The target is a response regulator from Geminicoccus.

Target sequence: MLILVVEDEGMVAMAIERALKVAGHRVLGPTDNVEHALRLCEAQRPDVALIDLSLRDGGDGRVIARHLKEQYDTPVFLLTAQAAQARSETHVAWGVVRKPYDTGRLPRLIEFVAEMLRGHQPEPPPDVEIFMLPDHQR

Starting minibinder sequence: GIFDEYLRAFEEVTRDQMKETLEAFFDVIDRIVEQYRRGELGQYNFTLRDLQDLFLRAFALFLAVYEGNPDVTPESAFDEIERLTRELLNQ

Backbone model:
């Protein structure tokens, strides 16, 4: 899958990118700002996005999430240390990943997305809160 | 060999936490995958999935050190990756 990565900590972004590539995915970005992320998405539509909720220089990952939902209906996961702050975004994001996230588990999240897109009801990975899913998770 | 380079590169990046050493670590990983795909690691019994799992664990341990997880030190991260690498090479 093609995965947009929006993360403002450069070493974290590099590790996320490599973990996804090792698992056989392609990465759009990584990028650390809203304007660049939007330009990347207009040039090439991602299949799923992993977006840090707060970005440097006051950037807001919600802007990117709203754009992707409105323009492409792209699955979005928000990355945050405070999951409660992301719950206001249930209309634009599929879920939230609470930091610190084990980046070695990102391929499981991508497989979860792939299975959901096929119409299945997979178990969500640990450390992920899923918003408004049609299945009965428990 | 190449796995000794892997362990040394992992130790270096977890200790200094610099972009240049992280890139060097990724370069060793790329060389291991290339050797695997060219059949140059045939003395071992692991699969590509086994390699991917090893690498994903290393990324997780690096980030645990980098982000200051108190349960993980550079030394304990190296010991864990060394153990997993030896298990992979001996299966």
């Amino acid at each position: 899958m093609l995965i947009l990565v929006v993360e403002d900590e450069g070493m974290v972004a590099m590790a996320i990118e490599r973990a996804l590539k090792v698992a056989g995915h392609r990465v759009l970005g990584p990028t650390d700002n809203v304007e660049h992320a939007l330009r990347l998405c207009e040039a090439q539509r991602p299949d799923v996005a992993l977006i840090d909720l707060s970005l440097r220089d006051g950037g807001d990952g919600r802007v990117i999430a709203r754009h992707l939902k409105e323009q492409y209906d792209t699955p979005v996961f928000l990355l945050t240390a405070q999951a409660a702050q992301a719950r206001s975004e249930t209309h634009v994001a599929w879920g939230v990943v609470r930091k610190p996230y084990d980046t070695g588990r990102l391929p499981r999240l991508i497989e979860f997305v792939a299975e959901m897109l096929r119409g299945h009801q997979p178990e969500p990975p640990p450390d992920v809160e899923i918003f408004m899913l049609p299945d009965h998770q428990r | 060999g190449i796995f000794d380079e892997y362990l040394r590169a992992f130790e270096e990046v977890t200790r200094d936490q610099m972009k240049e050493t992280l890139e060097a670590f990724f370069d060793v990983i790329d060389r291991i995958v290339e050797q695997y795909r060219r059949g140059e690691l045939g003395q071992y019994n692991f699969t590509l999935r086994d390699l991917q799992d090893l690498f994903l664990r290393a990324f997780a341990l690096f980030l645990a050190v980098y982000e200051g997880n108190p349960d993980v030190t550079p030394e304990s991260a190296f010991d864990e990756i060394e153990r997993l690498t030896r298990e992979l090479l001996n299966q």

All structures and binding outcomes described here are predicted by computation, and none has been measured in the laboratory.

## Variant 1: Phe62Ile + Glu67Asn

With Phe62Ile + Glu67Asn, predicted binding is much weaker than for the starting design, which serves as the reference. Both positions lie in the binder's third helix, where Phe62 rests against target Met11 and Glu67 only grazes target Val12 and Pro100. The variant cannot be placed reliably on the target. Losing the aromatic ring beside Met11 is a plausible cause, but the two substitutions cannot be judged separately. Neither is kept.

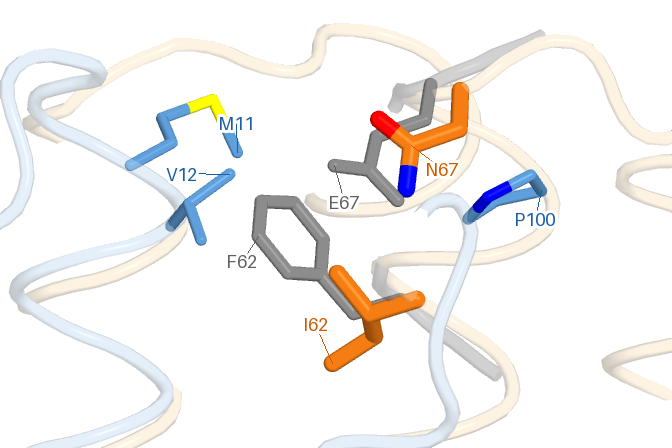
Phe62Ile + Glu67Asn near target Met11, Val12 and Pro100, with old side chains in gray, new ones in orange and target residues in blue. Dashes in these pictures mark polar contacts in a single prediction; some don't hold up in repeat predictions, and the text doesn't count them.

## Variant 2: Leu22Pro

Leu22Pro comes out behind in the prediction and is dropped. Leu22, in the binder's second helix, lies against target Met11 and Met14, whereas the proline variant has no dependable bound arrangement. Proline lacks the backbone NH needed for helical hydrogen bonding, so it may distort the helix as well as remove a nonpolar contact.

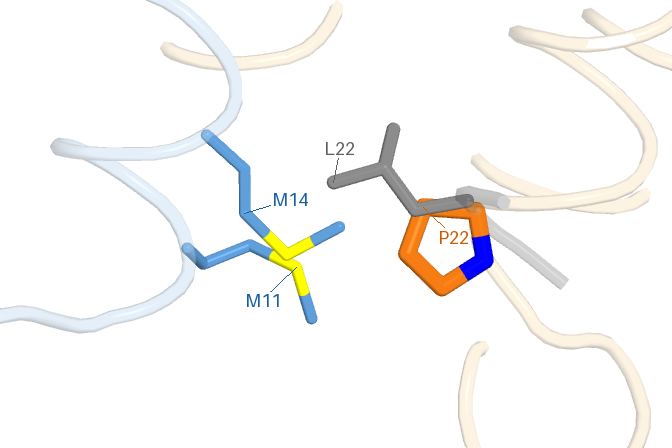
Leu22Pro beside target Met11 and Met14.

## Variant 3: Phe26Met + Phe59Glu

Predicted affinity falls sharply with Phe26Met + Phe59Glu, so the reference stays. Binder Phe26, in the second helix, covers target Met14 and Arg18, while Phe59, in the third, meets target Arg18, Ala19 and Val22. How the variant would sit is uncertain. Burying a carboxylate beside alanine and valine could be costly even with an arginine nearby, though the loss of the ring at position 26 may also contribute.

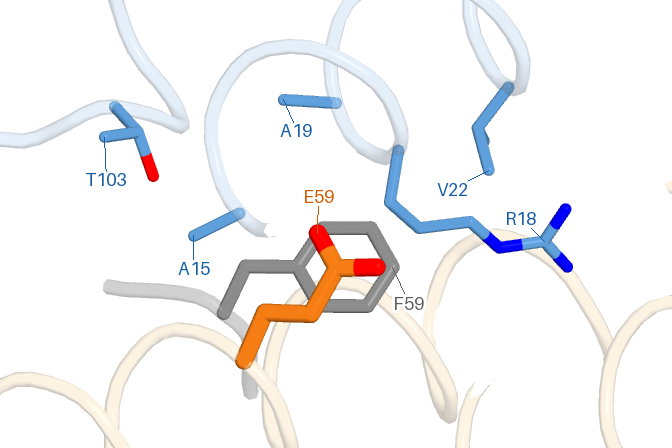
Phe59Glu with target Ala15, Arg18, Ala19, Val22 and Thr103.

## Variant 4: Phe59Tyr + Glu67Val

Phe59Tyr + Glu67Val gives a far poorer predicted binder and is set aside. No trustworthy complex emerges, so any explanation rests on the old contacts. Tyrosine adds a hydroxyl to a ring already lying against target Arg18, Ala19 and Val22, where it might lack room or a hydrogen-bond partner. Valine at the peripheral binder position 67 is also less suited to a helix than glutamate. Either could be responsible.

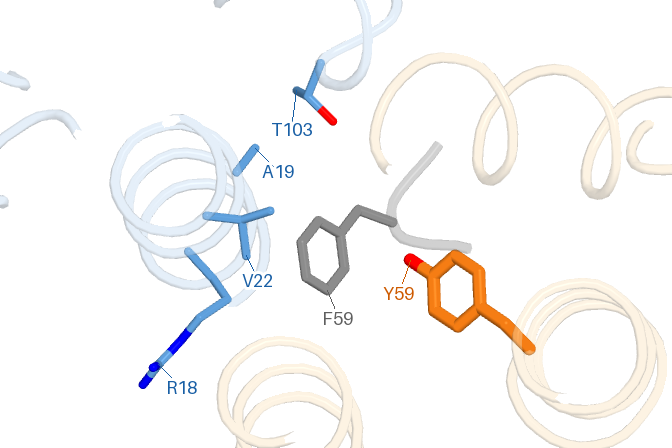
Phe59Tyr, overlaid on the reference pose, with target Arg18, Ala19, Val22 and Thr103.

## Variant 5: Phe59Leu

With Phe59Leu, predicted binding is stronger, and this variant becomes the reference. Leucine keeps the contacts with target Arg18 and Ala19 but gives up the one with Val22, which binder Gln52, Phe55 and Leu56 still cover. The contacts alone do not explain the gain. One reading is that a smaller side chain, still nonpolar, fits more comfortably against the target helix than a rigid ring.

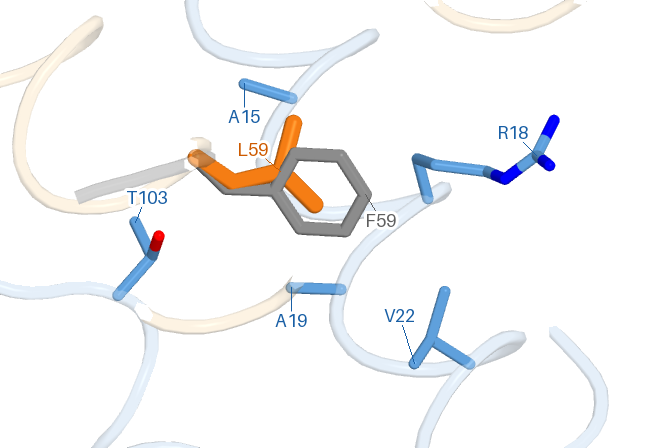
Phe59Leu facing target Ala15, Arg18, Ala19, Val22 and Thr103.

## Variant 6: Tyr66Asp

Tyr66Asp comes out far behind in the prediction, and the tyrosine is retained. In the binder's third helix, Tyr66 hydrogen-bonds to target Glu9 and lies against Glu9, Met11 and Val12. Aspartate loses the hydrogen bond and only brushes Met11 and Val12. It is probably too short and polar to cover this patch, and its negative charge may be unwelcome near Glu9.

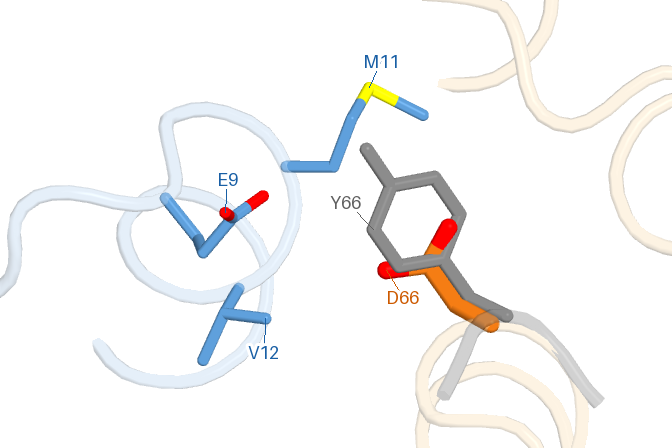
Tyr66Asp beside target Glu9, Met11 and Val12.

## Variant 7: Leu56Ala + Leu63Phe

Predicted affinity decreases greatly with Leu56Ala + Leu63Phe, both in the binder's third helix, and neither is carried forward. Leu56 reaches target Ala19, Val22 and Pro107, whereas alanine meets only Gly104. At binder position 63, phenylalanine keeps target Val12 and Ala15 but trades Thr103 for Met11.

The whole binder also shifts. In its second helix, Phe26 gains contact with target Ala15, Asp30 presses on target Arg18, and Arg37 hydrogen-bonds to the backbone of target Val22. Meanwhile, binder Gln52 loses its packing against Val22, and Leu59 leaves Arg18 and Ala19. Removing bulk at one point and adding it two turns along may tilt the helix, and the new contacts do not appear to compensate.

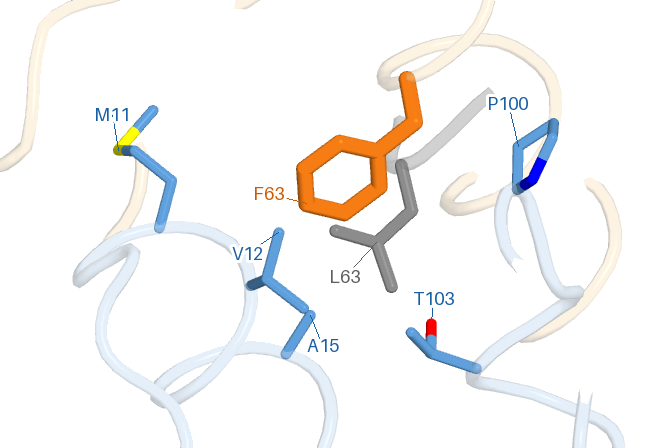
Leu63Phe among target Met11, Val12, Ala15, Pro100 and Thr103.

## Variant 8: Leu22Gln

Leu22Gln makes predicted binding much weaker, leaving the reference in place. Glutamine still touches target Met11 but loses Met14, and binder Lys19 and Glu23 lose Met14 as well. A new contact between binder Leu56 and target Gly104 does not offset this. A polar amide seems poorly suited to the two methionines, and its effect appears to spread to neighbouring residues.

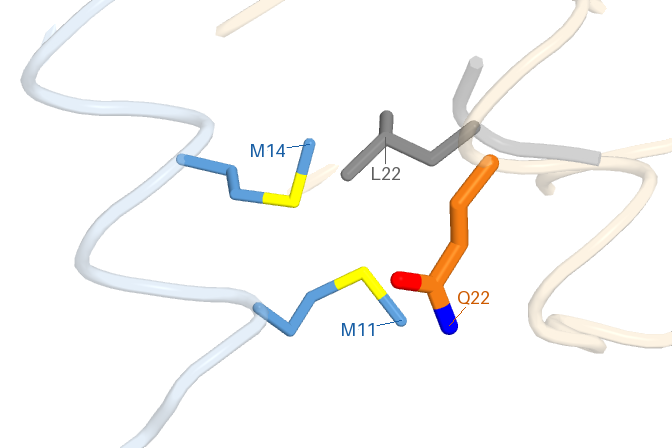
Leu22Gln next to target Met11 and Met14.

## Variant 9: Leu22Ala + Leu63Val

Predicted affinity is about unchanged with Leu22Ala + Leu63Val, and the pair is not adopted. Binder Ala22 only skims target Met11 and Met14. Val63 keeps target Thr103 while losing Val12 and Ala15, and binder Leu56 gains target Gly104. A small nonpolar residue at position 22 may be easier to tolerate than glutamine or proline, but a neutral result for a pair can also conceal opposing effects.

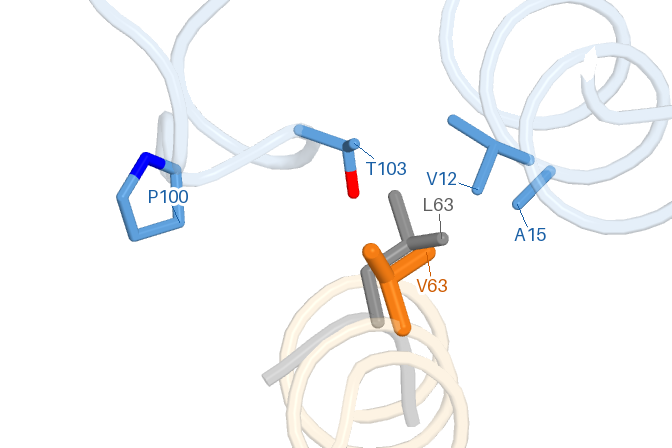
Leu63Val with target Val12, Ala15, Pro100 and Thr103.

## Variant 10: Phe26Arg

Phe26Arg is a much poorer predicted binder and is discarded. It removes the ring that lies over target Met14 and Arg18, and the prediction finds no convincing placement for the variant. A likely reason is that it both sacrifices nonpolar packing and brings a positive charge close to that of Arg18.

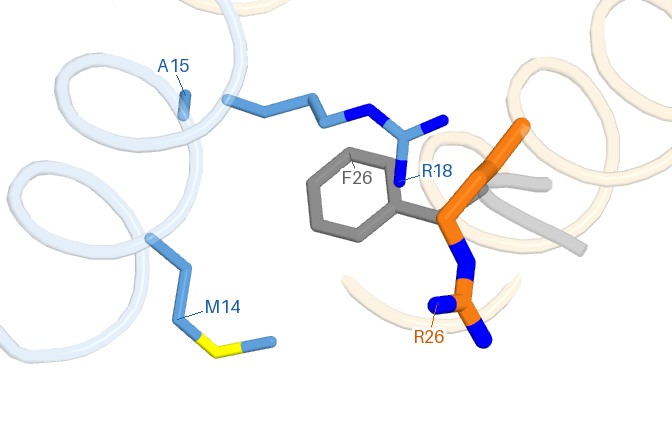
Phe26Arg, superimposed on the reference pose, with target Met14, Ala15 and Arg18.

## Variant 11: Leu59Ile + Ala60Ser

Predicted affinity rises with Leu59Ile + Ala60Ser, and both substitutions enter the reference. Isoleucine retains target Arg18 and Ala19 and adds Ala15. Next along the binder helix, Ala60 simply rests against target Asp102, whereas serine hydrogen-bonds to that loop residue and to the backbone of target Gly104. Branching nearer the backbone may improve the fit at position 59, while a small hydroxyl can satisfy polar partners with little added bulk. Since the changes arrive together, neither can take sole credit.

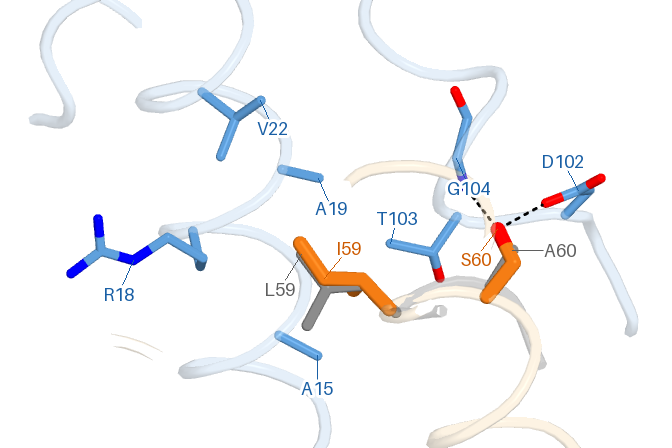
Leu59Ile + Ala60Ser with target residues including Ala15, Arg18, Ala19, Asp102 and Gly104.

## Variant 12: Glu23Tyr

Glu23Tyr comes out roughly level in the prediction, so glutamate stays. Either side chain at this second-helix position touches target Met14, and in the variant binder Lys19 also reaches target Met11. The similar result for such different residues suggests that neither the charge nor the ring matters much here.

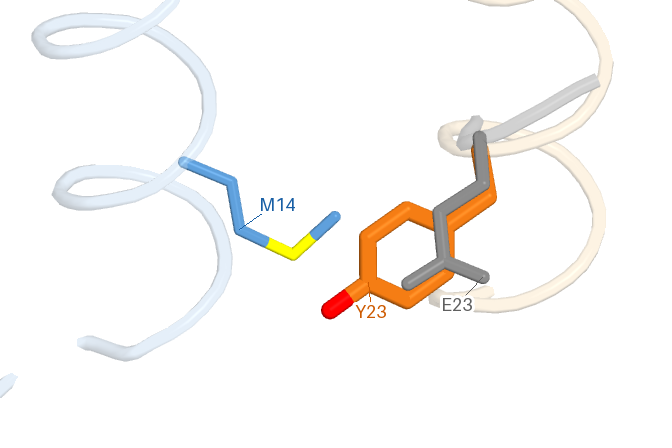
Glu23Tyr beside target Met14.

## Variant 13: Leu56Gln

With Leu56Gln, predicted affinity falls steeply, and the reference keeps its leucine. Glutamine still meets target Ala19 and Val22 and adds a hydrogen bond to the Ala19 backbone, but it loses Pro107. Elsewhere, binder Glu67 settles against target Pro100. An amide must shed water to enter a nonpolar site, and the new hydrogen bond probably fails to repay that cost and the lost packing.

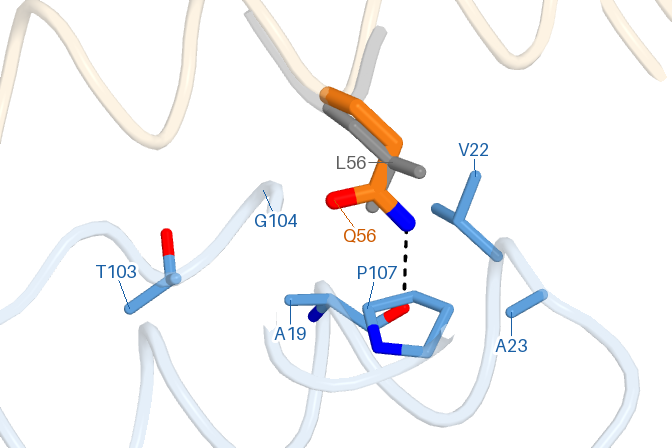
Leu56Gln among target residues including Ala19, Val22, Gly104 and Pro107.

## Variant 14: Ile59Arg

Predicted binding is far weaker with Ile59Arg, which is not kept. Isoleucine fits against target Ala15, Arg18 and Ala19, while the arginine variant's position on the target is unresolved. A long, charged side chain would plausibly crowd the alanines and repel Arg18. This agrees with the earlier variants at binder position 59, among which compact aliphatic residues fare best.

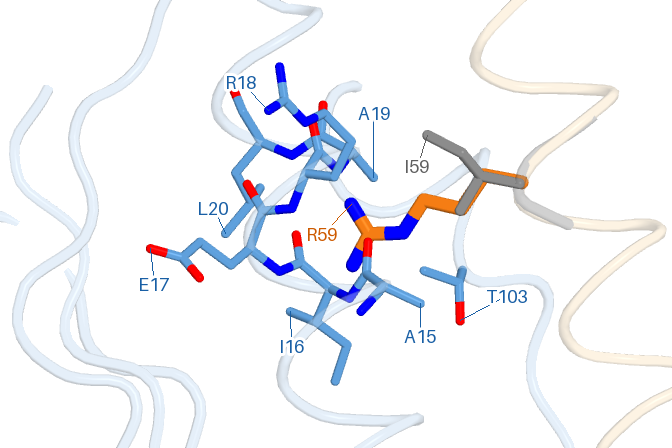
Ile59Arg, laid onto the reference pose, with target residues including Ala15, Arg18, Ala19 and Thr103.

## Variant 15: Phe26Glu

Phe26Glu lands well behind the reference in the prediction and is rejected. Glutamate keeps contact with target Arg18 and forms a salt bridge with it, but no longer reaches Met14. Binder Asp30 already pairs with Arg18, so another acid may add little. With either charge at position 26 faring badly, nonpolar coverage of Met14 and Arg18 looks like the ring's main contribution.

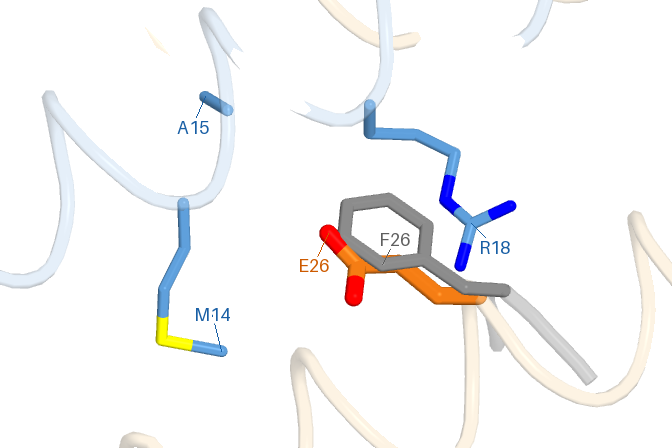
Phe26Glu facing target Met14, Ala15 and Arg18.

## Variant 16: Leu63Val

Predicted affinity increases with Leu63Val alone, making this the new reference. The shorter side chain keeps target Thr103 and gives up Val12 and Ala15, so added contact cannot explain the gain. Less bulk may let the binder's third helix seat more easily, which would also fit the poor result of the pair containing Phe63. In variant 9, a cost from Leu22Ala may have masked this benefit, although binder positions 59 and 60 also differ there.

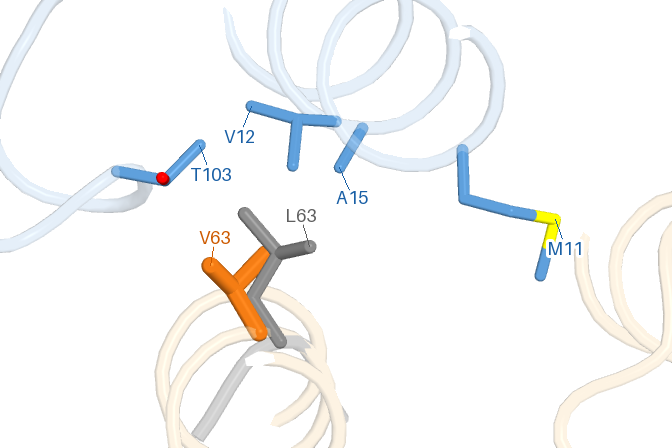
Leu63Val near target Met11, Val12, Ala15 and Thr103.

## Variant 17: Asp16Asn + Asp50Ser

Asp16Asn + Asp50Ser leaves predicted binding essentially the same, and the reference stands. These positions, in the binder's first and third helices, make no consistent contact with the target before or after substitution. That probably explains why removing their negative charges matters so little.

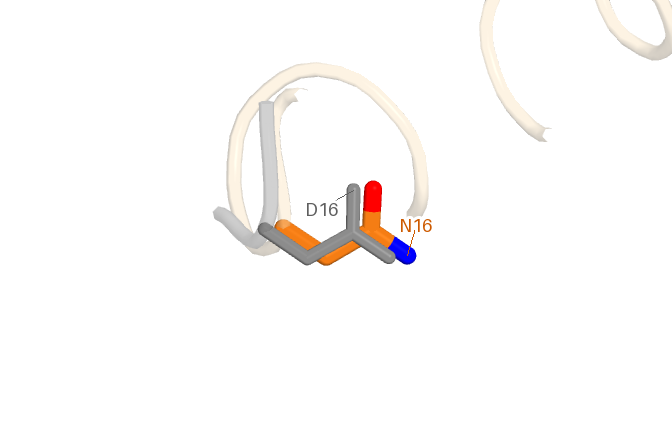
Asp16Asn on the binder, with no target residue close enough to be drawn.

## The resulting design

The best design overall is variant 16, which differs from the start by Phe59Ile + Ala60Ser + Leu63Val and has much stronger predicted binding. Its interface is modelled with confidence.

Final sequence: GIFDEYLRAFEEVTRDQMKETLEAFFDVIDRIVEQYRRGELGQYNFTLRDLQDLFLRAISLFVAVYEGNPDVTPESAFDEIERLTRELLNQ

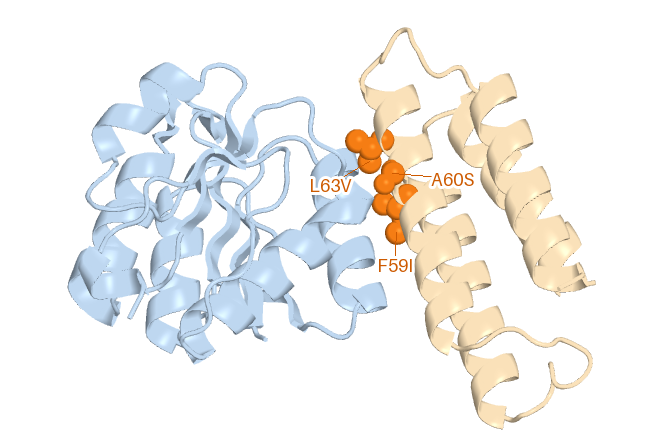
The whole final complex, with the target in pale blue, the binder in pale orange and the side chains that differ from the start as orange spheres.

## What this target wants from a binder

The predictions favor a largely nonpolar face, formed by the binder's second and third helices, against the target helix bearing Met11, Met14, Ala15, Arg18, Ala19 and Val22. Single substitutions give the clearest support to binder Leu22 against the methionines, Phe26 over Met14 and Arg18, Leu56 against Ala19, Val22 and Pro107, and Tyr66, which covers Met11 and Val12 while hydrogen-bonding to Glu9. Binder Phe62 may matter too, though it is changed only as part of a pair.

At binder positions 59 and 63, the predictions prefer compact aliphatic side chains, with isoleucine and valine in the best design. Serine at 60, favored together with Ile59, offers a small polar group to target Asp102 and the Gly104 backbone. The salt bridge from binder Asp30 to target Arg18, and the contacts of binder Gln52 and Phe55 with target Val22, are present in the final model but are not tested by substitution. Binder positions 16, 23 and 50 tolerate the changes tried.

The predictions disfavor charge at binder positions 26 and 59, glutamine at 22 or 56, proline at 22 and aspartate at 66, as well as shrinking 56 while enlarging 63. Above all, they favor keeping well-fitted nonpolar packing over trading it for a new hydrogen bond or salt bridge.